# Tuning a nanobody against a Bacillus YpoC-like protein

The surface this nanobody covers is a patchwork of helices and loops, with hydrophobic side chains lying among lysines and acidic residues. It belongs to a YpoC-like domain-containing protein from Bacillus, and the sequence used here may be just one domain of it.

Target sequence: MNLSKPWLEEDKYIPQLLQEWKSLEIEIKTLFANRQNDAVLLPMKQGIDLLIRFVFWSNKLPVVKLEEADIDGLLIKPVNFMERIQFLMLRPNLYPSFRQLTELFSEQEKQYSKYLAIEETKRKK

Starting nanobody (VHH): DVQLQESGGGLVQAGGSLRLSCAASGSISSFEVMGWWRQAPGKEREFVARIDDDGITELADSVKGRFTISIDSAENTLALQMNRLKPEDTAVYYCFAANDSLYWGQGTQVTVSS

Modelled complex:
């Protein structure tokens, strides 16, 4: 057993990841509300990393390179994920980047929850 | 520059069996994970099975006890043994493999008649 592979137990680790995101989201909202735009850089980078892990782990995969071909192959992902994640990574301390990050998390949660619900109904025959 | 090619699909009667294979153009030992997803007509793709480089497997609940995933190192192939097939298993089955990059096959059709 390789315990360094959390993507093998994504159903255990995705909920923990989402709790960590909820804490970061509150922190980032507070920093922007106080106009501390330079201070948002680190928590925004952390949030982007959490989002990337969330997307790949939802697909039962380890994080791979963020190349267009690799992203296009993912089945459970936000619409236009590659373009939107690149926007975030270019200027992470902008408020529009934070809004985009929040939207991406919400979209991924919806897609992942839909997948889980479908799988649960298939367990019964 | 890895290419994946599925084979072994076809038409089978309900209750029957099929064995899918996925051949890789490069060494299969270079991948951290390999597996299968499937897509039925008009449906979203769904996870079927995966196996990592330590041999740890996961199968979707809907196929547990009927499907087995394995790696044949001698043949350099990934295999999916599908037993007790149901009409609900009808789909295009896609092989995938990942290391630093993600690769997909073109898919192979499995049709289970009732």
């Amino acid at each position: 057993m390789n315990l360094s592979k959390p993507w093998l137990e994504e159903d255990k680790y995705i909920p923990q990841l989402l709790q960590e995101w909820k804490s970061l989201e509150i922190e980032i909202k507070t920093l922007f509300a106080n106009r501390q735009n330079d201070a948002v850089l680190l928590p925004m980078k952390q949030g982007i990393d959490l989002l990337i892990r969330f997307v790949f782990w939802s697909n039962k995969l380890p994080v791979v390179k963020l190349e267009e071909a690799d992203i296009d192959g993912l089945l459970i992902k936000p619409v236009n994920f590659m373009e939107r994640i690149q926007f975030l990574m270019l200027r992470p301390n902008l408020y529009p980047s934070f809004r985009q990050l929040t939207e991406l998390f919400s979209e991924q949660e919806k897609q992942y929850s839909k997948y889980l619900a479908i799988e649960e109904t298939k367990r019964k025959k | 520059d890895v290419q994946l090619q599925e084979s072994g699909g076809g038409l089978v009667q309900a209750g029957g069996s099929l064995r899918l294979s996925c051949a890789a153009s490069g060494s299969i030992s270079s991948f951290e994970v390999m597996g299968w997803w499937r897509q039925a007509p008009g449906k979203e793709r769904e996870f079927v099975a995966r196996i990592d480089d330590d041999g740890i497997t996961e199968l979707a609940d809907s196929v547990k006890g009927r499907f087995t995933i394995s790696i044949d190192s001698a043949e350099n192939t990934l295999a999916l043994q599908m037993n007790r097939l149901k009409p609900e298993d009808t789909a295009v089955y896609y092989c995938f493999a990942a290391n630093d990059s993600l690769y997909w096959g073109q898919g192979t059709q499995v049709t289970v008649s009732s």

Residues are numbered sequentially along each chain, not by an antibody scheme. At the outset, the binder's CDR1 and CDR2 loops sit near target Lys5, Trp7 and Leu8 and reach across to Lys60 and Pro62. CDR3 lies along target Leu61, Lys65 and Asp70, while the framework extends the footprint to target Leu75, Lys122 and Arg123.

All structures and outcomes here come from computation, not measurement. Each round mutates the current lead, the best design so far, and is judged against it.

Round 1. Phe96→Arg, in CDR3, is predicted to be harmful. The phenylalanine rests against target Leu61, and with arginine the complex cannot be modelled reliably. A charged group is probably a poor partner for that leucine.

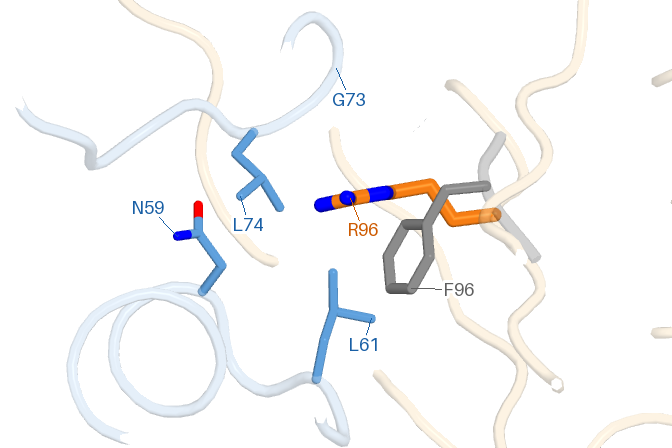
Phe96→Arg, with the old side chain in gray, the new one in orange, and target Asn59, Leu61, Gly73 and Leu74 in blue. Throughout, dashed lines are the polar contacts of just the one model drawn; a bond that most other predictions lack is treated as absent in the text.

Round 2. Arg50→Pro, in CDR2, also comes out as harmful in the prediction. The arginine hydrogen-bonds to the backbone of target Trp7, Leu8 and Lys60 and forms a salt bridge with Glu10. The variant has no dependable placement, but proline has neither the reach nor the hydrogen-bond donors to do the same work.

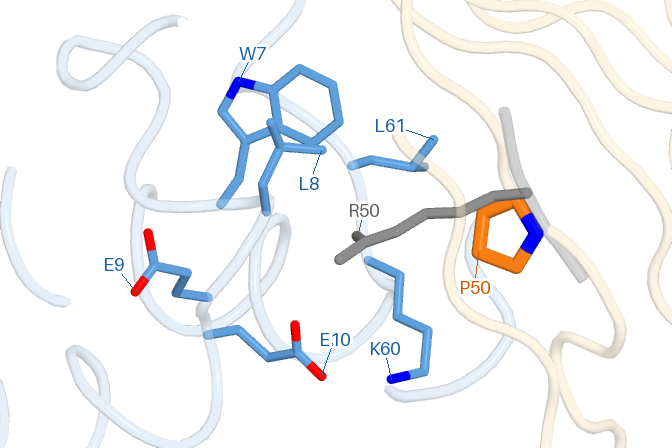
Arg50→Pro laid onto the earlier design's pose, near target Trp7, Leu8, Glu10 and Lys60.

Round 3. The CDR2 pair Asp54→Ala/Ile56→Asn is predicted to be harmless, with no gain to carry forward. Alanine gives up a salt bridge to target Lys5, and position 56 only grazes target Leu8 either way. Elsewhere, binder Ser101 gains a hydrogen bond to target Glu68, the framework adds some packing, and binder Leu102 loses its backbone hydrogen bond to target Asp70. These shifts may cancel out.

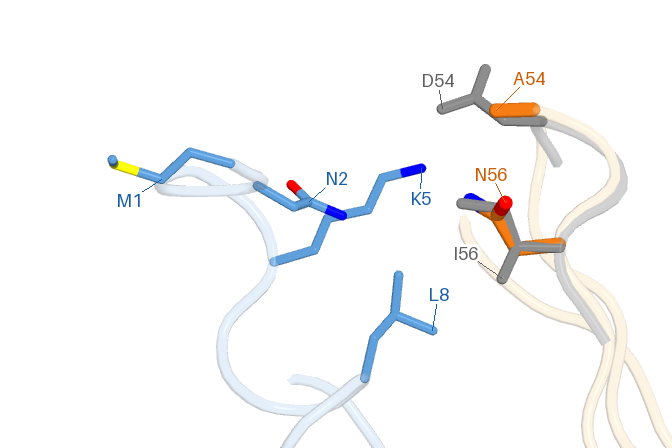
Asp54→Ala/Ile56→Asn beside target Met1, Asn2, Lys5 and Leu8.

Round 4. For Leu102→Thr, in CDR3, the predicted effect is harmful. The leucine lies against target Leu61 and Asp70. Threonine is shorter and more polar, so it plausibly covers Leu61 less well, though the variant's pose is too uncertain to show this.

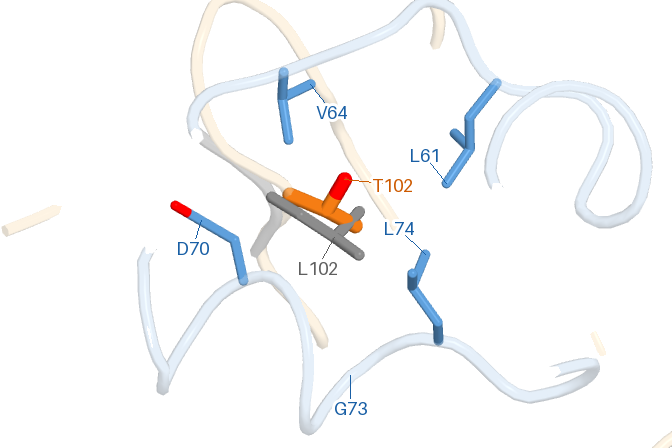
Leu102→Thr overlaid on the earlier pose, among target Leu61, Val64, Asp70 and Leu74.

Round 5. Asp52→Thr/Ser101→Arg is predicted to be helpful, and this variant becomes the current lead. In CDR2, threonine keeps the contact with target Leu8 but gives up a salt bridge to Lys5. In CDR3, where serine hardly reached the target, arginine stretches along target Lys65, Glu67 and Asp70 and forms a salt bridge with Asp70. A long, positive side chain beside acidic residues is an appealing explanation, but neither mutation is tested alone.

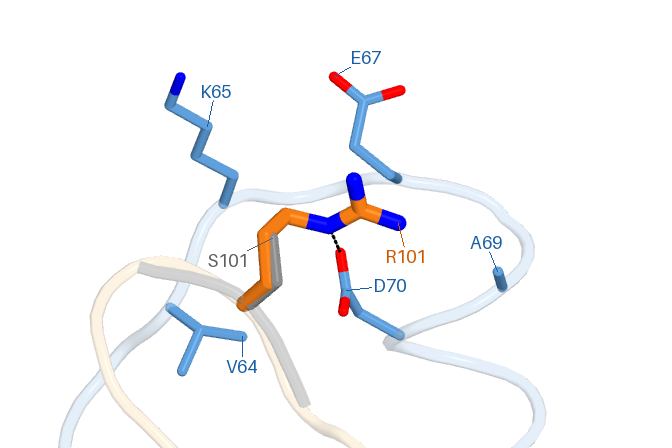
Ser101→Arg with target Val64, Lys65, Glu67 and Asp70.

Round 6. Asp100→Glu, in CDR3, is computed to be neutral, and the lead stays as it is. The longer acid loses some packing against target Lys65 but keeps the salt bridge and the backbone-to-backbone hydrogen bond with it, which may be why little changes.

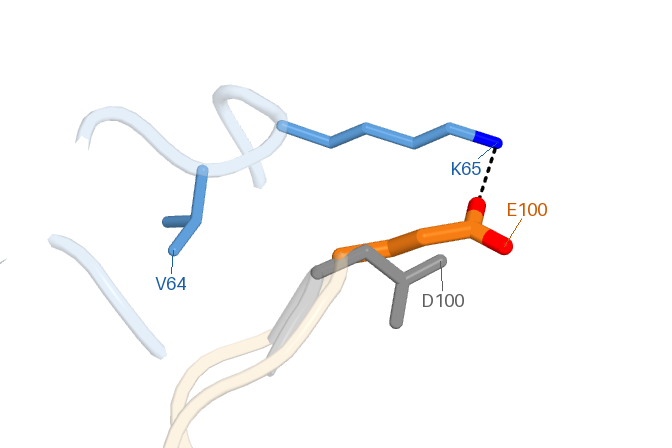
Asp100→Glu next to target Val64 and Lys65.

Round 7. Arg50→Lys is predicted to be very harmful, and no trustworthy pose emerges. Lysine keeps the positive charge, so charge alone seems insufficient here. Arginine's flat guanidinium group can donate hydrogen bonds in several directions, and lysine's amine probably cannot span the backbone of target Trp7, Leu8 and Lys60 in the same way.

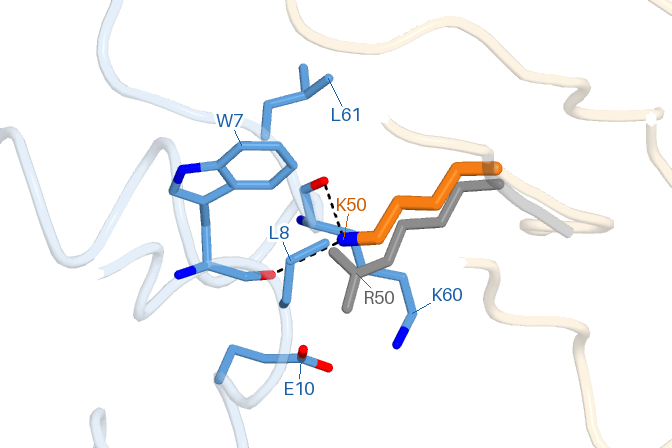
Arg50→Lys amid target Trp7, Leu8, Glu10, Lys60 and Leu61.

Round 8. With Ile56→Arg, in CDR2, the prediction is of a harmless change, and it is not kept. The isoleucine touches target Leu8 in the current lead, whereas arginine puts its charge near the similarly charged target Lys5. Binder Asp54 loses its salt bridge to that lysine, and binder Arg101 loses some packing. The contacts do not explain why this costs so little.

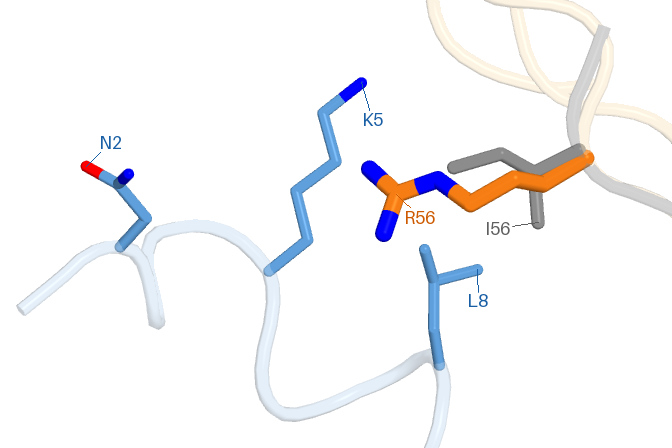
Ile56→Arg near target Asn2, Lys5 and Leu8.

Round 9. Glu32→Gly/Thr52→Val is strongly harmful in the prediction, leaving the binder's position unresolved. In the lead, CDR1's Glu32 leans on target Trp7 and Pro62, and binder Thr52 on target Leu8. Glycine removes a side chain and may loosen the loop, while valine keeps threonine's shape without its hydroxyl. Either could be responsible.

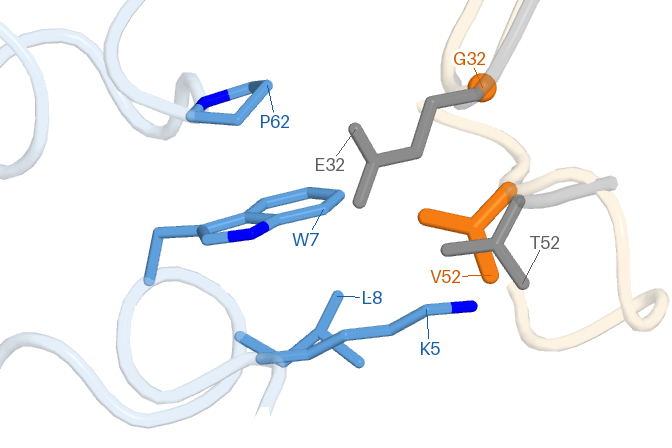
Glu32→Gly/Thr52→Val with target Lys5, Trp7, Leu8 and Pro62.

Round 10. Thr52→Ile/Asp100→Trp is likewise predicted to be very harmful. Isoleucine adds bulk beside target Leu8, and tryptophan replaces the acid that pairs with target Lys65. Crowding and the lost charge pair are both possible causes, and there is no reliable model of the variant to help choose between them.

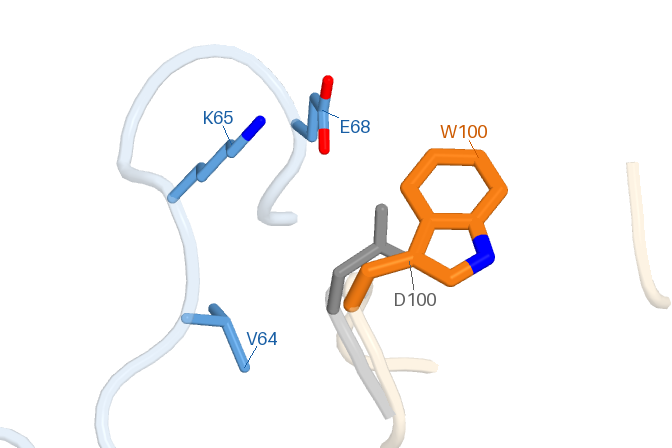
Asp100→Trp beside target Val64, Lys65 and Glu68.

Round 11. The CDR3 pair Asn99→Arg/Asp100→Glu is computed to be helpful, and both mutations enter the lead. Position 99 only brushes target Val64 before and after. Position 100 keeps its backbone hydrogen bond to target Lys65 but loses the salt bridge and packing. The gains lie elsewhere: binder Trp104 now touches target Asp70 and hydrogen-bonds to its backbone, and binder Glu44 meets target Leu75, although binder Arg101 and Leu102 give up some contacts. Since Asp100→Glu alone was neutral, Arg99 or the combination seems to matter, perhaps by shifting how the loop sits.

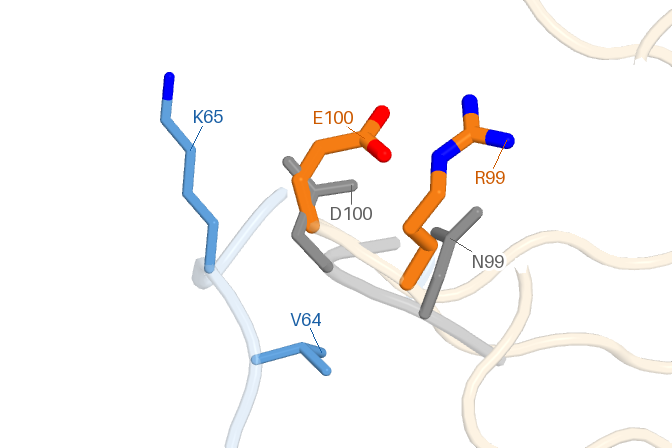
Asn99→Arg/Asp100→Glu alongside target Val64 and Lys65.

Round 12. Arg101→Tyr/Leu102→Asn is predicted to be severely harmful, with no convincing placement on the target. Tyrosine cannot replace arginine's salt bridge to target Asp70, and asparagine puts a polar amide where leucine met target Leu61 and Leu74. The result agrees with round 4, though the two mutations' shares are unknown.

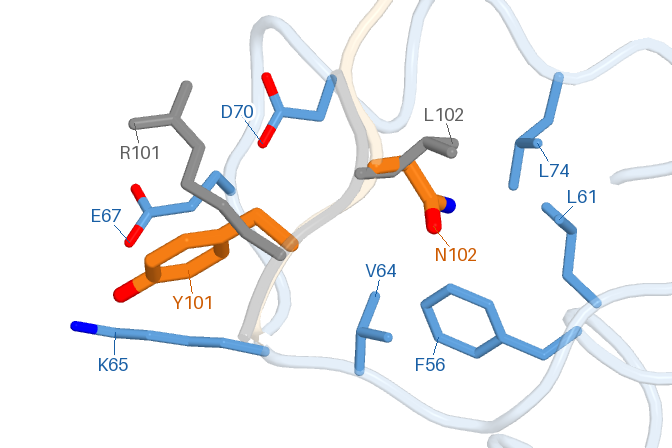
Arg101→Tyr/Leu102→Asn laid onto the earlier pose, with target Leu61, Glu67, Asp70 and Leu74.

Round 13. For Arg50→Lys/Arg101→Glu, the computed effect is again very harmful, and the pose is uncertain. The first mutation removes the arginine that grips the target backbone and was already very damaging alone. The second puts an acid near target Glu67 and Asp70, where repulsion is likely, but its own cost cannot be read from this pair.

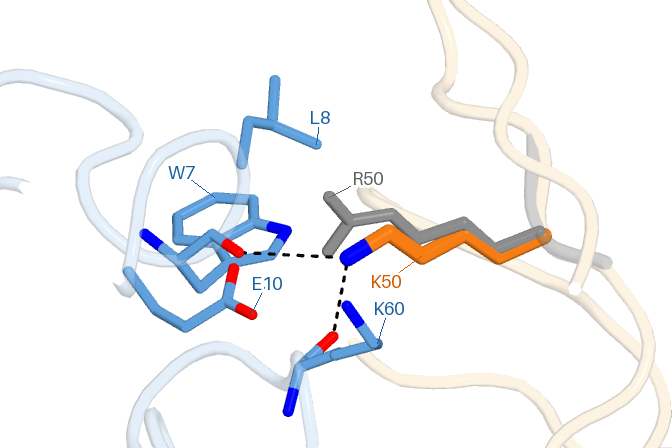
Arg50→Lys facing target Trp7, Leu8, Glu10 and Lys60.

Round 14. Phe96→Leu is predicted to be helpful and joins the current lead. Leucine keeps the contact with target Leu61, and binder Leu102 now also reaches target Phe56 and Val64. In the framework, Trp37 loses touch with target Leu75, and Glu44 loses its salt bridge to target Lys114. A smaller side chain that is still hydrophobic may let CDR3 settle more snugly around Leu61.

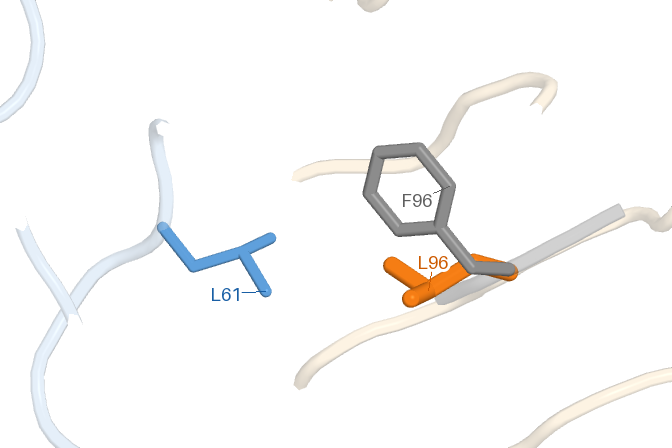
Phe96→Leu against target Leu61.

Round 15. Val33→Ala/Leu96→Asp comes out as very harmful in the prediction, and the complex is poorly defined. Alanine trims a CDR1 side chain that sits on target Trp7 and Pro62, while aspartate brings a charge to target Leu61. Together with round 1, this suggests that position 96 tolerates charge poorly, though the alanine may contribute too.

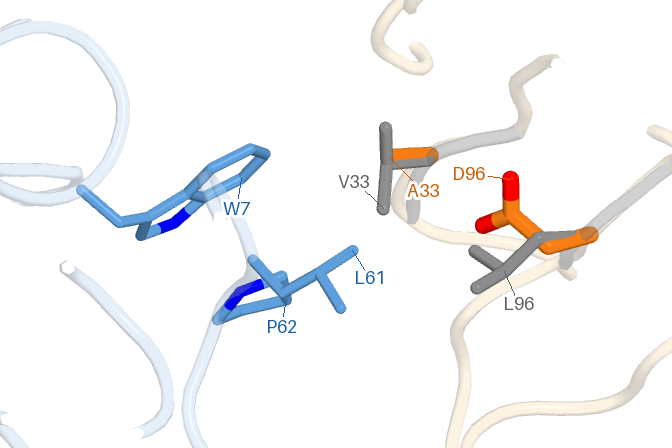
Val33→Ala/Leu96→Asp overlaid on the earlier pose, near target Trp7, Leu61 and Pro62.

Round 16. Glu32→Val/Asp54→Thr is predicted to be strongly harmful. Valine still meets target Trp7 but no longer Pro62, threonine loses the salt bridge to target Lys5, and binder Ile56 slips off target Leu8. Losing that salt bridge was tolerated in rounds 3 and 8, which casts suspicion on position 32, although those rounds used earlier leads.

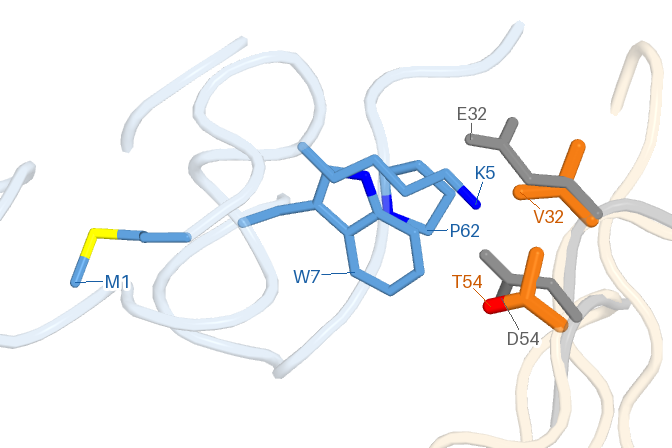
Glu32→Val/Asp54→Thr with target Met1, Lys5, Trp7 and Pro62.

Round 17. The CDR2 pair Asp54→Tyr/Glu58→Asp is computed to be very harmful. Tyrosine makes only glancing contact with target Lys5 in place of the salt bridge. The shorter acid at 58 still pairs with target Lys60 but no longer lies against it, and binder Ile56 again loses target Leu8. Several modest losses may be adding up.

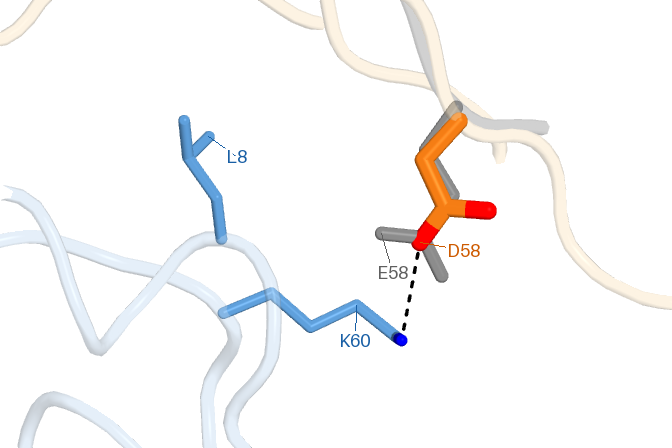
Glu58→Asp beside target Leu8 and Lys60.

Round 18. Glu58→Tyr is predicted to be harmful. Tyrosine keeps the packing against target Lys60 and removes a negative charge close to target Glu10, but it cannot form the salt bridge with Lys60. That attraction appears to be worth more than the relief from repulsion.

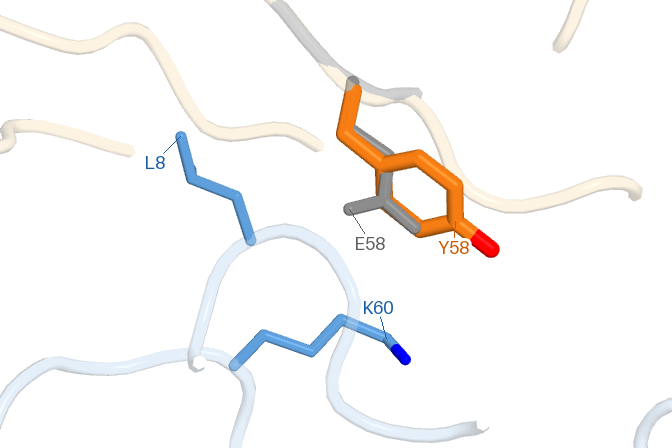
Glu58→Tyr beside target Leu8 and Lys60.

The best design overall is the lead from round 14, carrying Asp52→Thr/Phe96→Leu/Asn99→Arg/Asp100→Glu/Ser101→Arg. It is predicted to be far better than the starting nanobody, with moderate confidence in the modelled interface.

Final sequence: DVQLQESGGGLVQAGGSLRLSCAASGSISSFEVMGWWRQAPGKEREFVARITDDGITELADSVKGRFTISIDSAENTLALQMNRLKPEDTAVYYCLAARERLYWGQGTQVTVSS

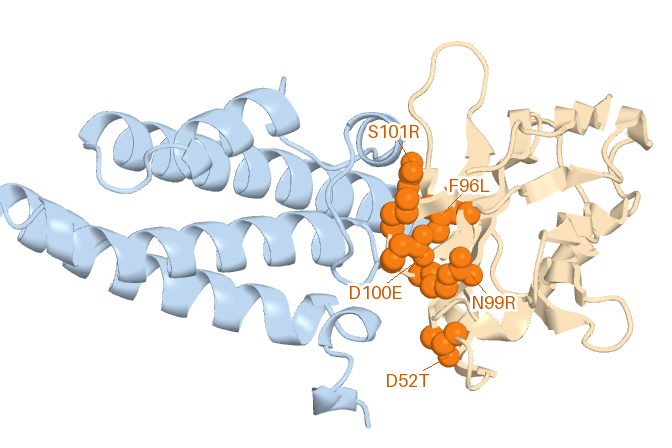
The whole final complex, with the target in pale blue, the binder in pale orange and the side chains that differ from the start as orange spheres.

So what does this target want from a binder? Around target Leu61, the predictions favor hydrophobic side chains of moderate size. Leucine does better than phenylalanine at binder position 96, and binder Leu102 spreads across target Phe56, Leu61, Val64 and Leu74. They also favor arginine at binder position 50, where it hydrogen-bonds to the target backbone, and glutamate at 58, opposite target Lys60.

Other preferences rest on paired mutations and are less certain. The predictions favor binder Arg101 facing target Asp70, Thr52 near target Trp7 and Leu8, and Arg99 with Glu100 in CDR3. They also support keeping binder Glu32 and Val33 against target Trp7 and Pro62. Binder position 56 looks permissive, while the evidence at 54 is mixed.

The changes to avoid, by these predictions, are a charge at binder position 96, a small polar residue at 102 and the loss of the acid at 58. Arg50 is best left in place, since even lysine is predicted to be a very poor substitute.